A helical minibinder against ribosomal protein L7Ae

The binder covered a patch of ribosomal protein L7Ae from Lutispora thermophila made up of one face of a helix, the loop and strand that follow it, and part of the C-terminal end. Exposed hydrophobic side chains lay there among asparagines and accessible backbone groups. The binder, 68 residues long, met this surface with its first and second helices.

Target sequence: MLGMAYKAGQVVTGEDTTRNAIRKNRVKLLIIAEDASDNTKKRFINSSVYYNVPYVICLTKIEMSRSLGQKIRSVAGIIDEGIAKYLMNLVENCV

Starting binder sequence: SVRRFLEQLREALREARRQPSPRALLRIRGIIRALAMQLEEEENPEARRVIEAGIRRGRRALRELASQ

Predicted starting complex, target first:
Amino acid sequence: MLGMAYKAGQVVTGEDTTRNAIRKNRVKLLIIAEDASDNTKKRFINSSVYYNVPYVICLTKIEMSRSLGQKIRSVAGIIDEGIAKYLMNLVENCV
Amino acid sequence: SVRRFLEQLREALREARRQPSPRALLRIRGIIRALAMQLEEEENPEARRVIEAGIRRGRRALRELASQ
């Protein structure tokens, strides 16, 4: 699901790209990898709260990279509101 | 900033009470986590007390809303 959304431009990845998308209010749900560094978690948690973006801490970096392709990624920003709402209903147990 | 996060928590709680949703609950959980992170680094007793009160209020509201 994330891989198709990524190819369709409905998911952004990479720390700088995702941070910029959050600042521009493009991200409807932020996913932070469970094994992201403490510094990465702090930066993205603070940014998401500041800009009123919901976030979850879910998936390892490896699981996320497999869903998106082959690159190791610490964060993913869901751009599409419908996809974000669907994922929010699925990830109630991720926190 | 702690002050901003506390304001956002109050706003998120108001929204969740008017229109409960997975998004609203997730937002409240996220703000509480951010406040807990700030509390770990806060040394001023008055500031700690304010942050702790906000977290306590938020967690109580979450329990009430999530018992659906």

All structures and binding outcomes here were estimated by computation, and none was measured. A script chose the mutations, all of them in the binder. Each design was made from and compared with the template, meaning the best design up to that point.

The first design carried p.Ile31Leu in helix 2, where the isoleucine rested against target Val49. Predicted binding was greatly reduced, and the starting sequence remained the template. The variant could not be placed on the target with confidence. Leucine has the same volume as isoleucine but branches farther from the backbone, so shape probably mattered here as well as hydrophobicity.

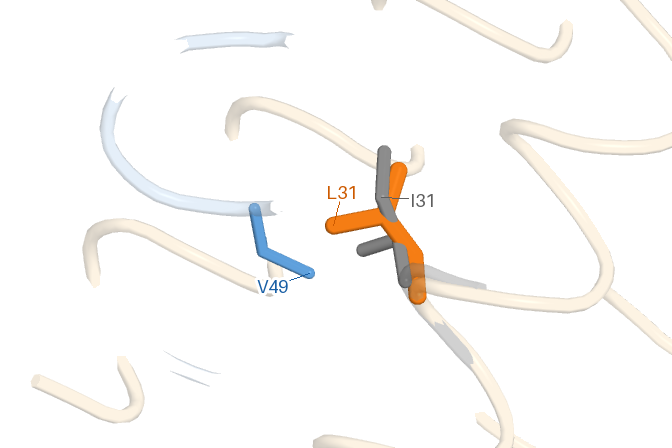
The p.Ile31Leu mutation beside target Val49, with the old side chain in gray, the new one in orange and target residues in blue. The close-ups each come from a single predicted structure, whose polar contacts are dashed; a bond that most other predictions lack is treated as absent in the text.

In p.Arg33Tyr, an aromatic ring replaced a helix 2 arginine that lay across target Ile45, Tyr55, Ile57 and Val95. This design was predicted to bind far worse and was dropped. No reliable complex emerged. Arginine's long, flexible chain can follow an uneven hydrophobic surface while leaving its charge in water, which a rigid ring may have been unable to imitate.

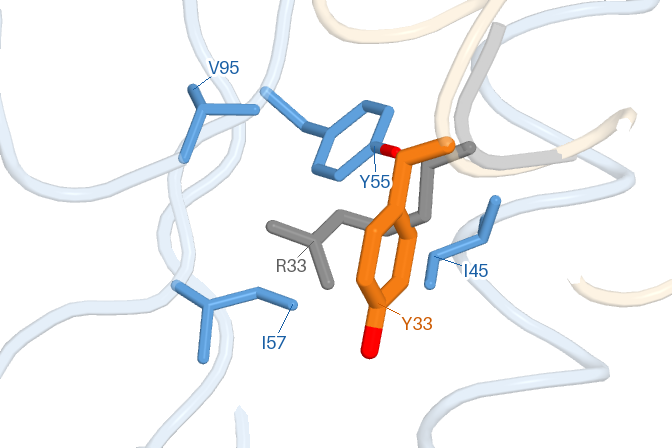
The p.Arg33Tyr mutation with target Ile45, Tyr55, Ile57 and Val95.

Another helix 2 arginine, hydrogen-bonded to target Asn52, was changed by p.Arg27Leu. Predicted binding was improved, and this design became the template. Leu27 sat against Asn52, Val53 and Pro54 of the target loop. Binder Ala34 also gained contact with target Val49, although binder Gln8 and Gly30 lost some interactions. Covering the loop with a compact nonpolar group was probably worth more than an exposed hydrogen bond.

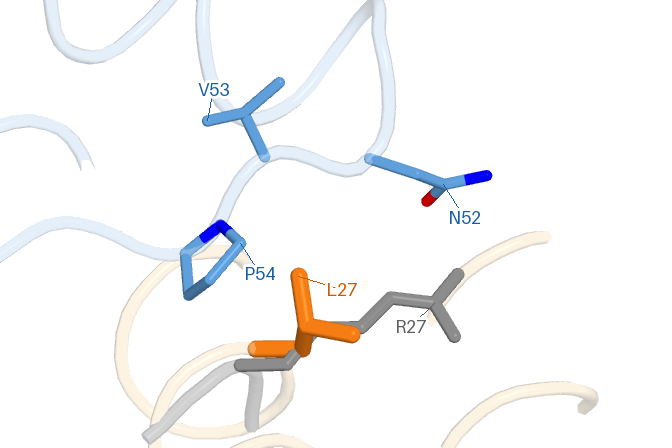
The p.Arg27Leu mutation with target Asn52, Val53 and Pro54.

The neighbouring leucine, altered by p.Leu26His, nestled among target Pro54, Val56, Met88 and Val95. With histidine the modelled interaction got much weaker, so Leu26 was retained. There was no trustworthy model of the bound variant. The likely difficulty was burying a polar ring among side chains that offered it no good hydrogen-bonding partners.

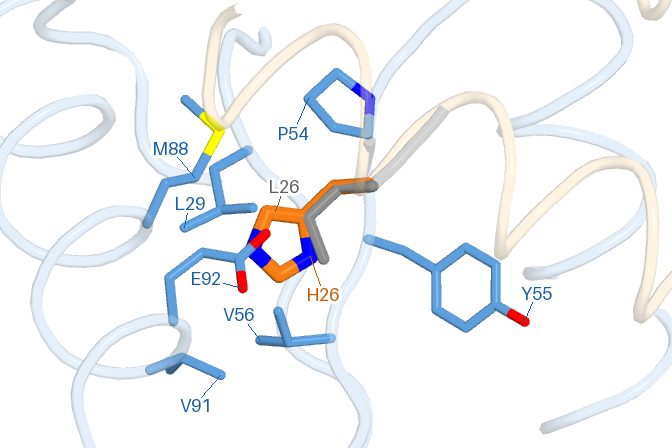
The p.Leu26His mutation with target Leu29, Pro54, Tyr55, Val56, Met88, Val91 and Glu92.

Near the start of helix 2, p.Pro22Leu replaced a proline that touched target Met88. Predicted binding was essentially unchanged, and the template stayed as it was. Leu22 kept that contact and also reached target Asn89. The added contact lay at the rim of the interface, where it may have buried too little surface to matter.

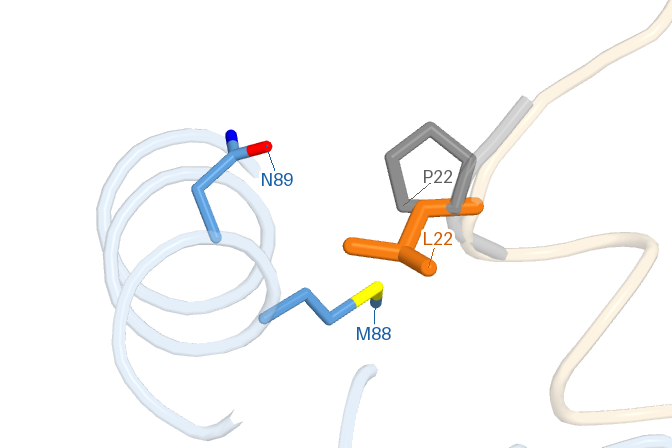
The p.Pro22Leu mutation with target Met88 and Asn89.

In helix 1, p.Arg4Met removed an arginine that leaned on target Tyr50 and formed hydrogen bonds with it, including to its backbone. Predicted affinity was lower, and the mutation was not kept. Met4 still lay against the tyrosine but lost the hydrogen bonds. Elsewhere, binder Gln8, Gly30 and Arg33 gained contacts, while Ala34 parted from target Val49. With changes spread so widely, the result could not be assigned to the missing bonds alone.

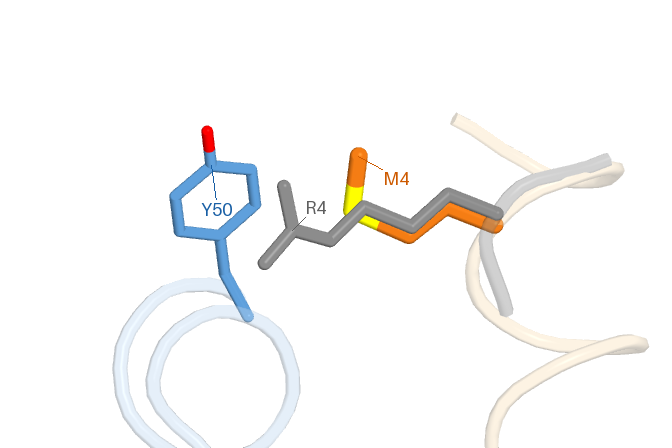
The p.Arg4Met mutation beside target Tyr50.

The p.Gly30Trp design put the largest side chain in place of a helix 2 glycine that only grazed target Ile45, Val49 and Tyr55. It was predicted to bind much worse and was discarded. No convincing bound arrangement was found. The glycine's sparse contacts probably did not signal an empty pocket: the helix seems to have passed so close to the target that a tryptophan had no room.

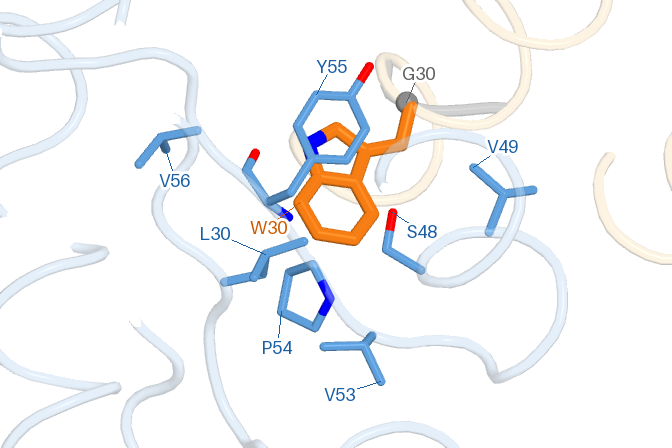
The p.Gly30Trp variant laid onto the template's pose, with target Leu30, Ser48, Val49, Val53, Pro54, Tyr55 and Val56.

Farther along helix 2, p.Gln38Asn shortened a glutamine that made only glancing contact with target Asn46. The modelled interaction got stronger, and Asn38 joined Leu27 in the template. The new side chain hydrogen-bonded to target Asn46. Binder Gly30 regained a backbone hydrogen bond to target Tyr55, and binder Arg33 shifted from target Ile45 toward Tyr55 and Ile57. Removing a methylene likely put the amide at a better distance from its partner.

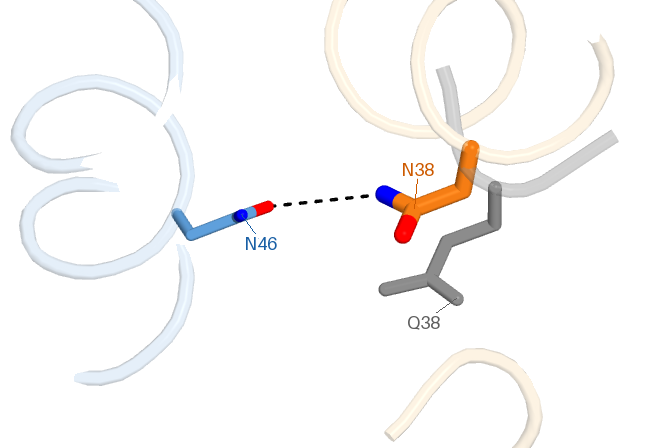
The p.Gln38Asn mutation beside target Asn46.

With p.Arg4Ile, a branched hydrophobic residue replaced the arginine that stacked on and hydrogen-bonded to target Tyr50. Predicted affinity stayed about the same, and Arg4 was left in place. Ile4 hardly reached the tyrosine, while binder Gln8 picked up a hydrogen bond to its backbone. That bond may have compensated, but the contacts did not clearly explain why isoleucine was tolerated better than methionine.

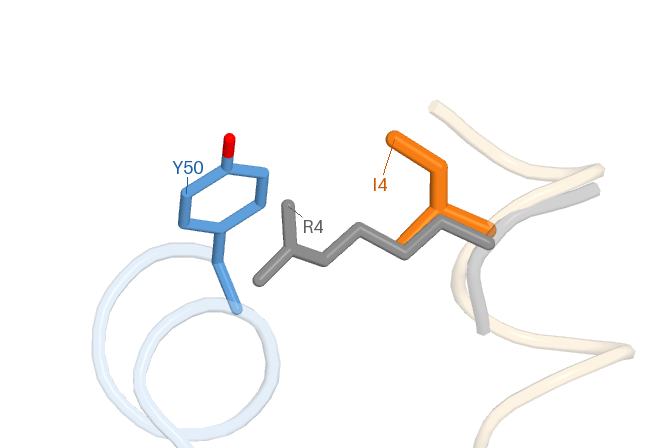
The p.Arg4Ile mutation beside target Tyr50.

The helix 2 methionine changed by p.Met37Trp lay against target Lys42 and Ile45. Predicted binding was reduced, so the template was unaltered. Trp37 left both residues and touched target Asp38 instead. Binder Arg33 recovered contact with target Ile45, but binder Asn38 lost its hydrogen bond to target Asn46. The ring was probably too bulky for the methionine's place and disturbed its neighbour in turning away.

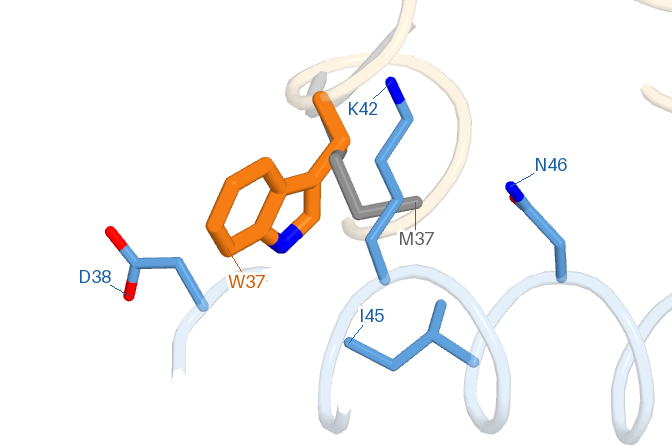
The p.Met37Trp mutation with target Asp38, Lys42, Ile45 and Asn46.

The p.Ile31Val design trimmed a methyl group from the isoleucine resting on target Val49. It was predicted to bind worse and was set aside. Val31 still touched that valine, and binder Gln8 and Pro22 gained contacts. However, binder Gly30 and Arg33 lost their interactions with target Tyr55, and binder Arg23 left target Pro54. Together with the leucine result, this suggested that isoleucine's particular size and shape helped seat helix 2.

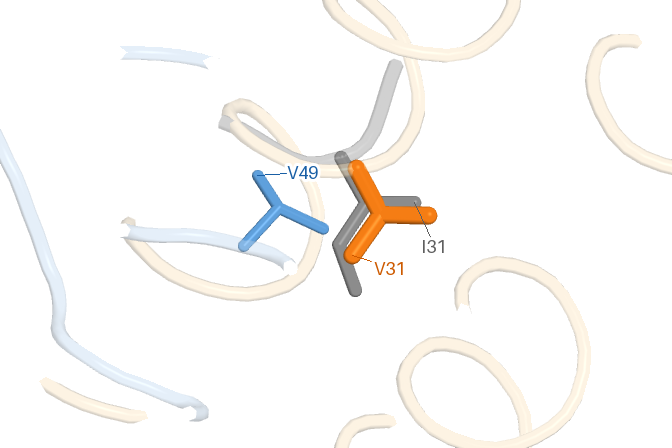
The p.Ile31Val mutation beside target Val49.

Next, p.Leu27Arg restored the original residue where leucine covered target Asn52, Val53 and Pro54. The modelled interaction weakened, and Leu27 stayed. The arginine again made only its hydrogen bond to target Asn52, and binder Pro22 lost touch with target Met88. The preference for leucine thus held with binder Asn38 present, probably because it covered more of the loop.

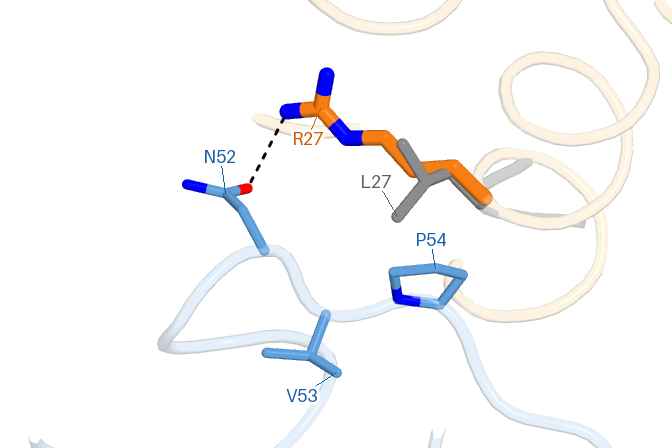
The p.Leu27Arg mutation with target Asn52, Val53 and Pro54.

In helix 1, p.Phe5Tyr added a hydroxyl to a ring that contacted target Asn46, Val49 and Tyr50. Predicted affinity fell, and the phenylalanine was kept. Tyr5 hydrogen-bonded to target Asn46 and stayed on Val49, but no longer lay against Tyr50. Binder Asn38 lost its own bond to target Asn46, and binder Arg4 lost one to target Tyr50. The hydroxyl may have competed for a partner already in use, at a cost to the ring's packing.

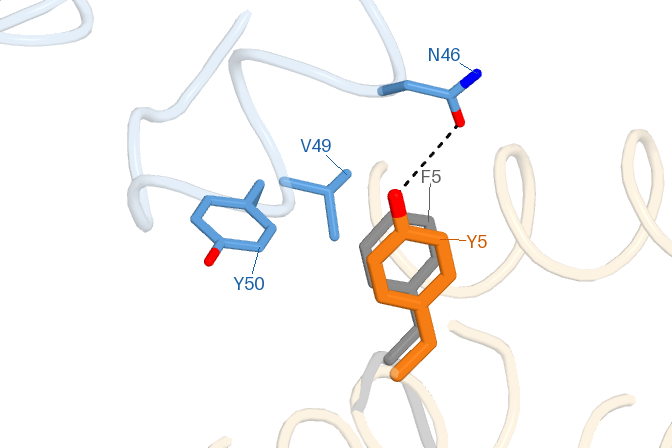
The p.Phe5Tyr mutation with target Asn46, Val49 and Tyr50.

The p.Leu27Asn design exchanged the leucine on target Asn52, Val53 and Pro54 for a polar residue of similar size. Predicted binding was reduced, and it was not carried forward. Asn27 made no lasting contact with the target. Binder Pro22 also left target Met88, and binder Arg23 lost its bond to the backbone of target Asn52. As with arginine, the missing nonpolar cover was the likely cause.

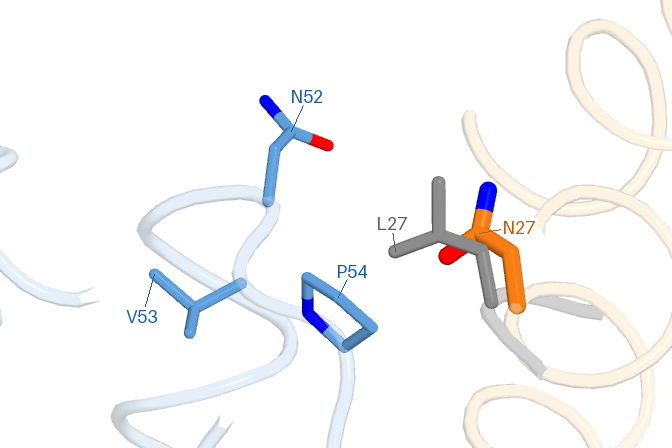
The p.Leu27Asn mutation with target Asn52, Val53 and Pro54.

Early in helix 2, p.Arg23Tyr replaced an arginine that hydrogen-bonded to the backbone of target Asn52 and touched target Pro54 and Met88. The design was predicted to bind worse, leaving the template as before. Tyr23 reproduced all those contacts, and binder Arg33 gained a bond to the backbone of target Val95. However, binder Pro22 lost target Met88, and binder Leu27 lost target Val53 and Pro54. The stiffer ring may have kept its own contacts by displacing those of its neighbours.

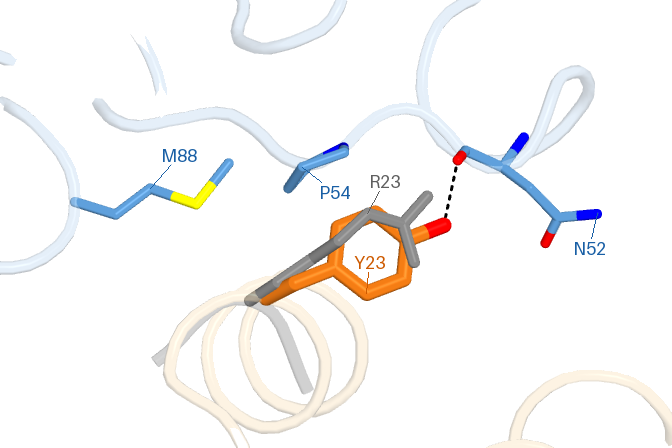
The p.Arg23Tyr mutation with target Asn52, Pro54 and Met88.

In p.Met37Pro, proline took the place of the methionine lying on target Lys42 and Ile45. Predicted affinity was far lower, and the mutation was dropped. The complex could not be modelled with confidence. Proline lacks the backbone amide hydrogen that a helix relies on, so it probably distorted helix 2 as well as shortening the side chain's reach.

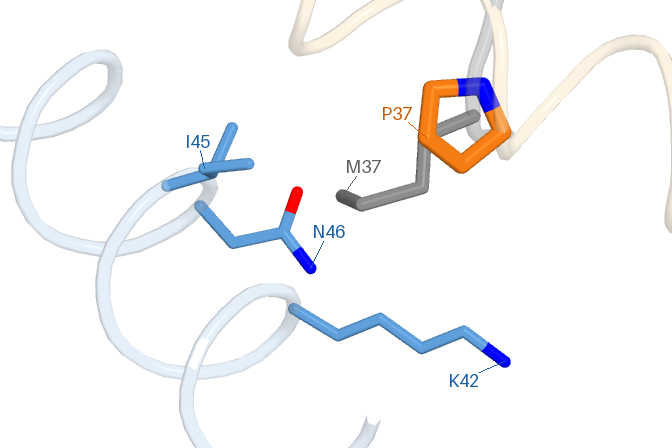
The p.Met37Pro variant laid onto the template's pose, with target Lys42, Ile45 and Asn46.

The same methionine, against target Lys42 and Ile45, was replaced in p.Met37Leu. Predicted binding showed no real change, and Met37 remained. Leu37 preserved both contacts, while binder Arg33 added contact with target Ile45 and a bond to the backbone of target Val95. A medium-sized, helix-friendly hydrophobic residue appeared to be enough here.

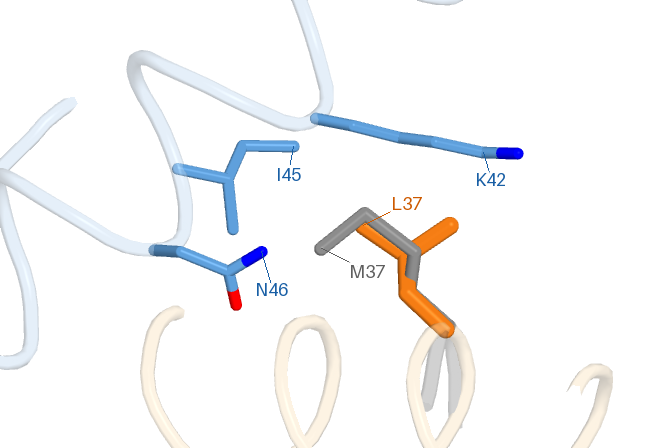
The p.Met37Leu mutation with target Lys42, Ile45 and Asn46.

In helix 1, p.Gln8Asn shortened a glutamine that hydrogen-bonded to the backbone of target Val49. Predicted affinity was higher, and this design became the template. Asn8 bonded to the backbones of both target Val49 and Tyr50 and rested against target Asn52. Binder Arg4 lost one of its bonds to target Tyr50, and binder Arg23 left target Pro54. The shorter amide probably fitted more snugly against the backbone groups exposed at the end of the target helix.

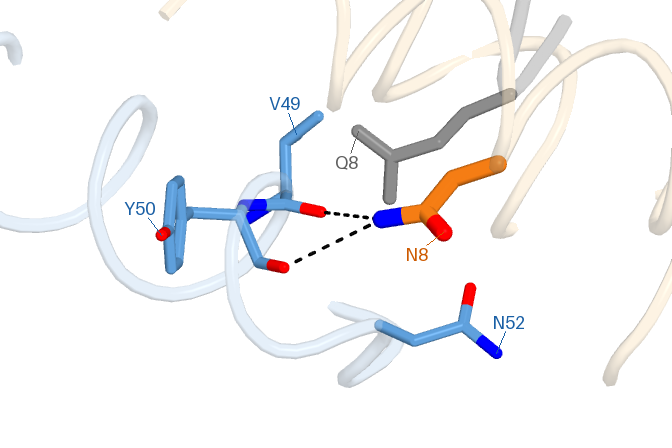
The p.Gln8Asn mutation with target Val49, Tyr50 and Asn52.

That design was the best overall, combining p.Arg27Leu, p.Gln38Asn and p.Gln8Asn. It was predicted to bind far better than the starting binder, and its interface was modelled with confidence.

Final binder sequence: SVRRFLENLREALREARRQPSPRALLLIRGIIRALAMNLEEEENPEARRVIEAGIRRGRRALRELASQ

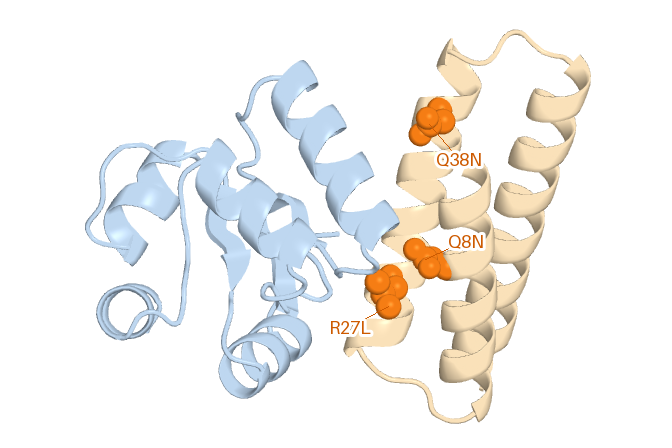
The whole final complex, with the target in pale blue, the binder in pale orange and side chains that differ from the start as orange spheres.

The predictions favored a closely fitted hydrophobic centre: binder Leu26 against target Pro54, Val56 and Met88, binder Leu27 over the Asn52 to Pro54 loop, and binder Ile31 and Phe5 on target Val49. Glycine at binder position 30 seemed to allow a close approach to target Tyr55, and methionine or leucine at 37 suited target Lys42 and Ile45. Around this centre, the predictions preferred short amides at binder positions 8 and 38, bonding to the target's Val49 and Tyr50 backbone and to its Asn46, respectively. They also preferred flexible arginines to tyrosines at binder positions 23 and 33. Binder Glu41 formed a salt bridge with target Lys42 but was never varied, while position 22 accepted leucine and position 4 accepted isoleucine, though not methionine. The binder changes to avoid, by these predictions, were polar groups at 5, 26 or 27, bulky rings at 30 or 37, proline in the body of helix 2, and even conservative replacements of Ile31.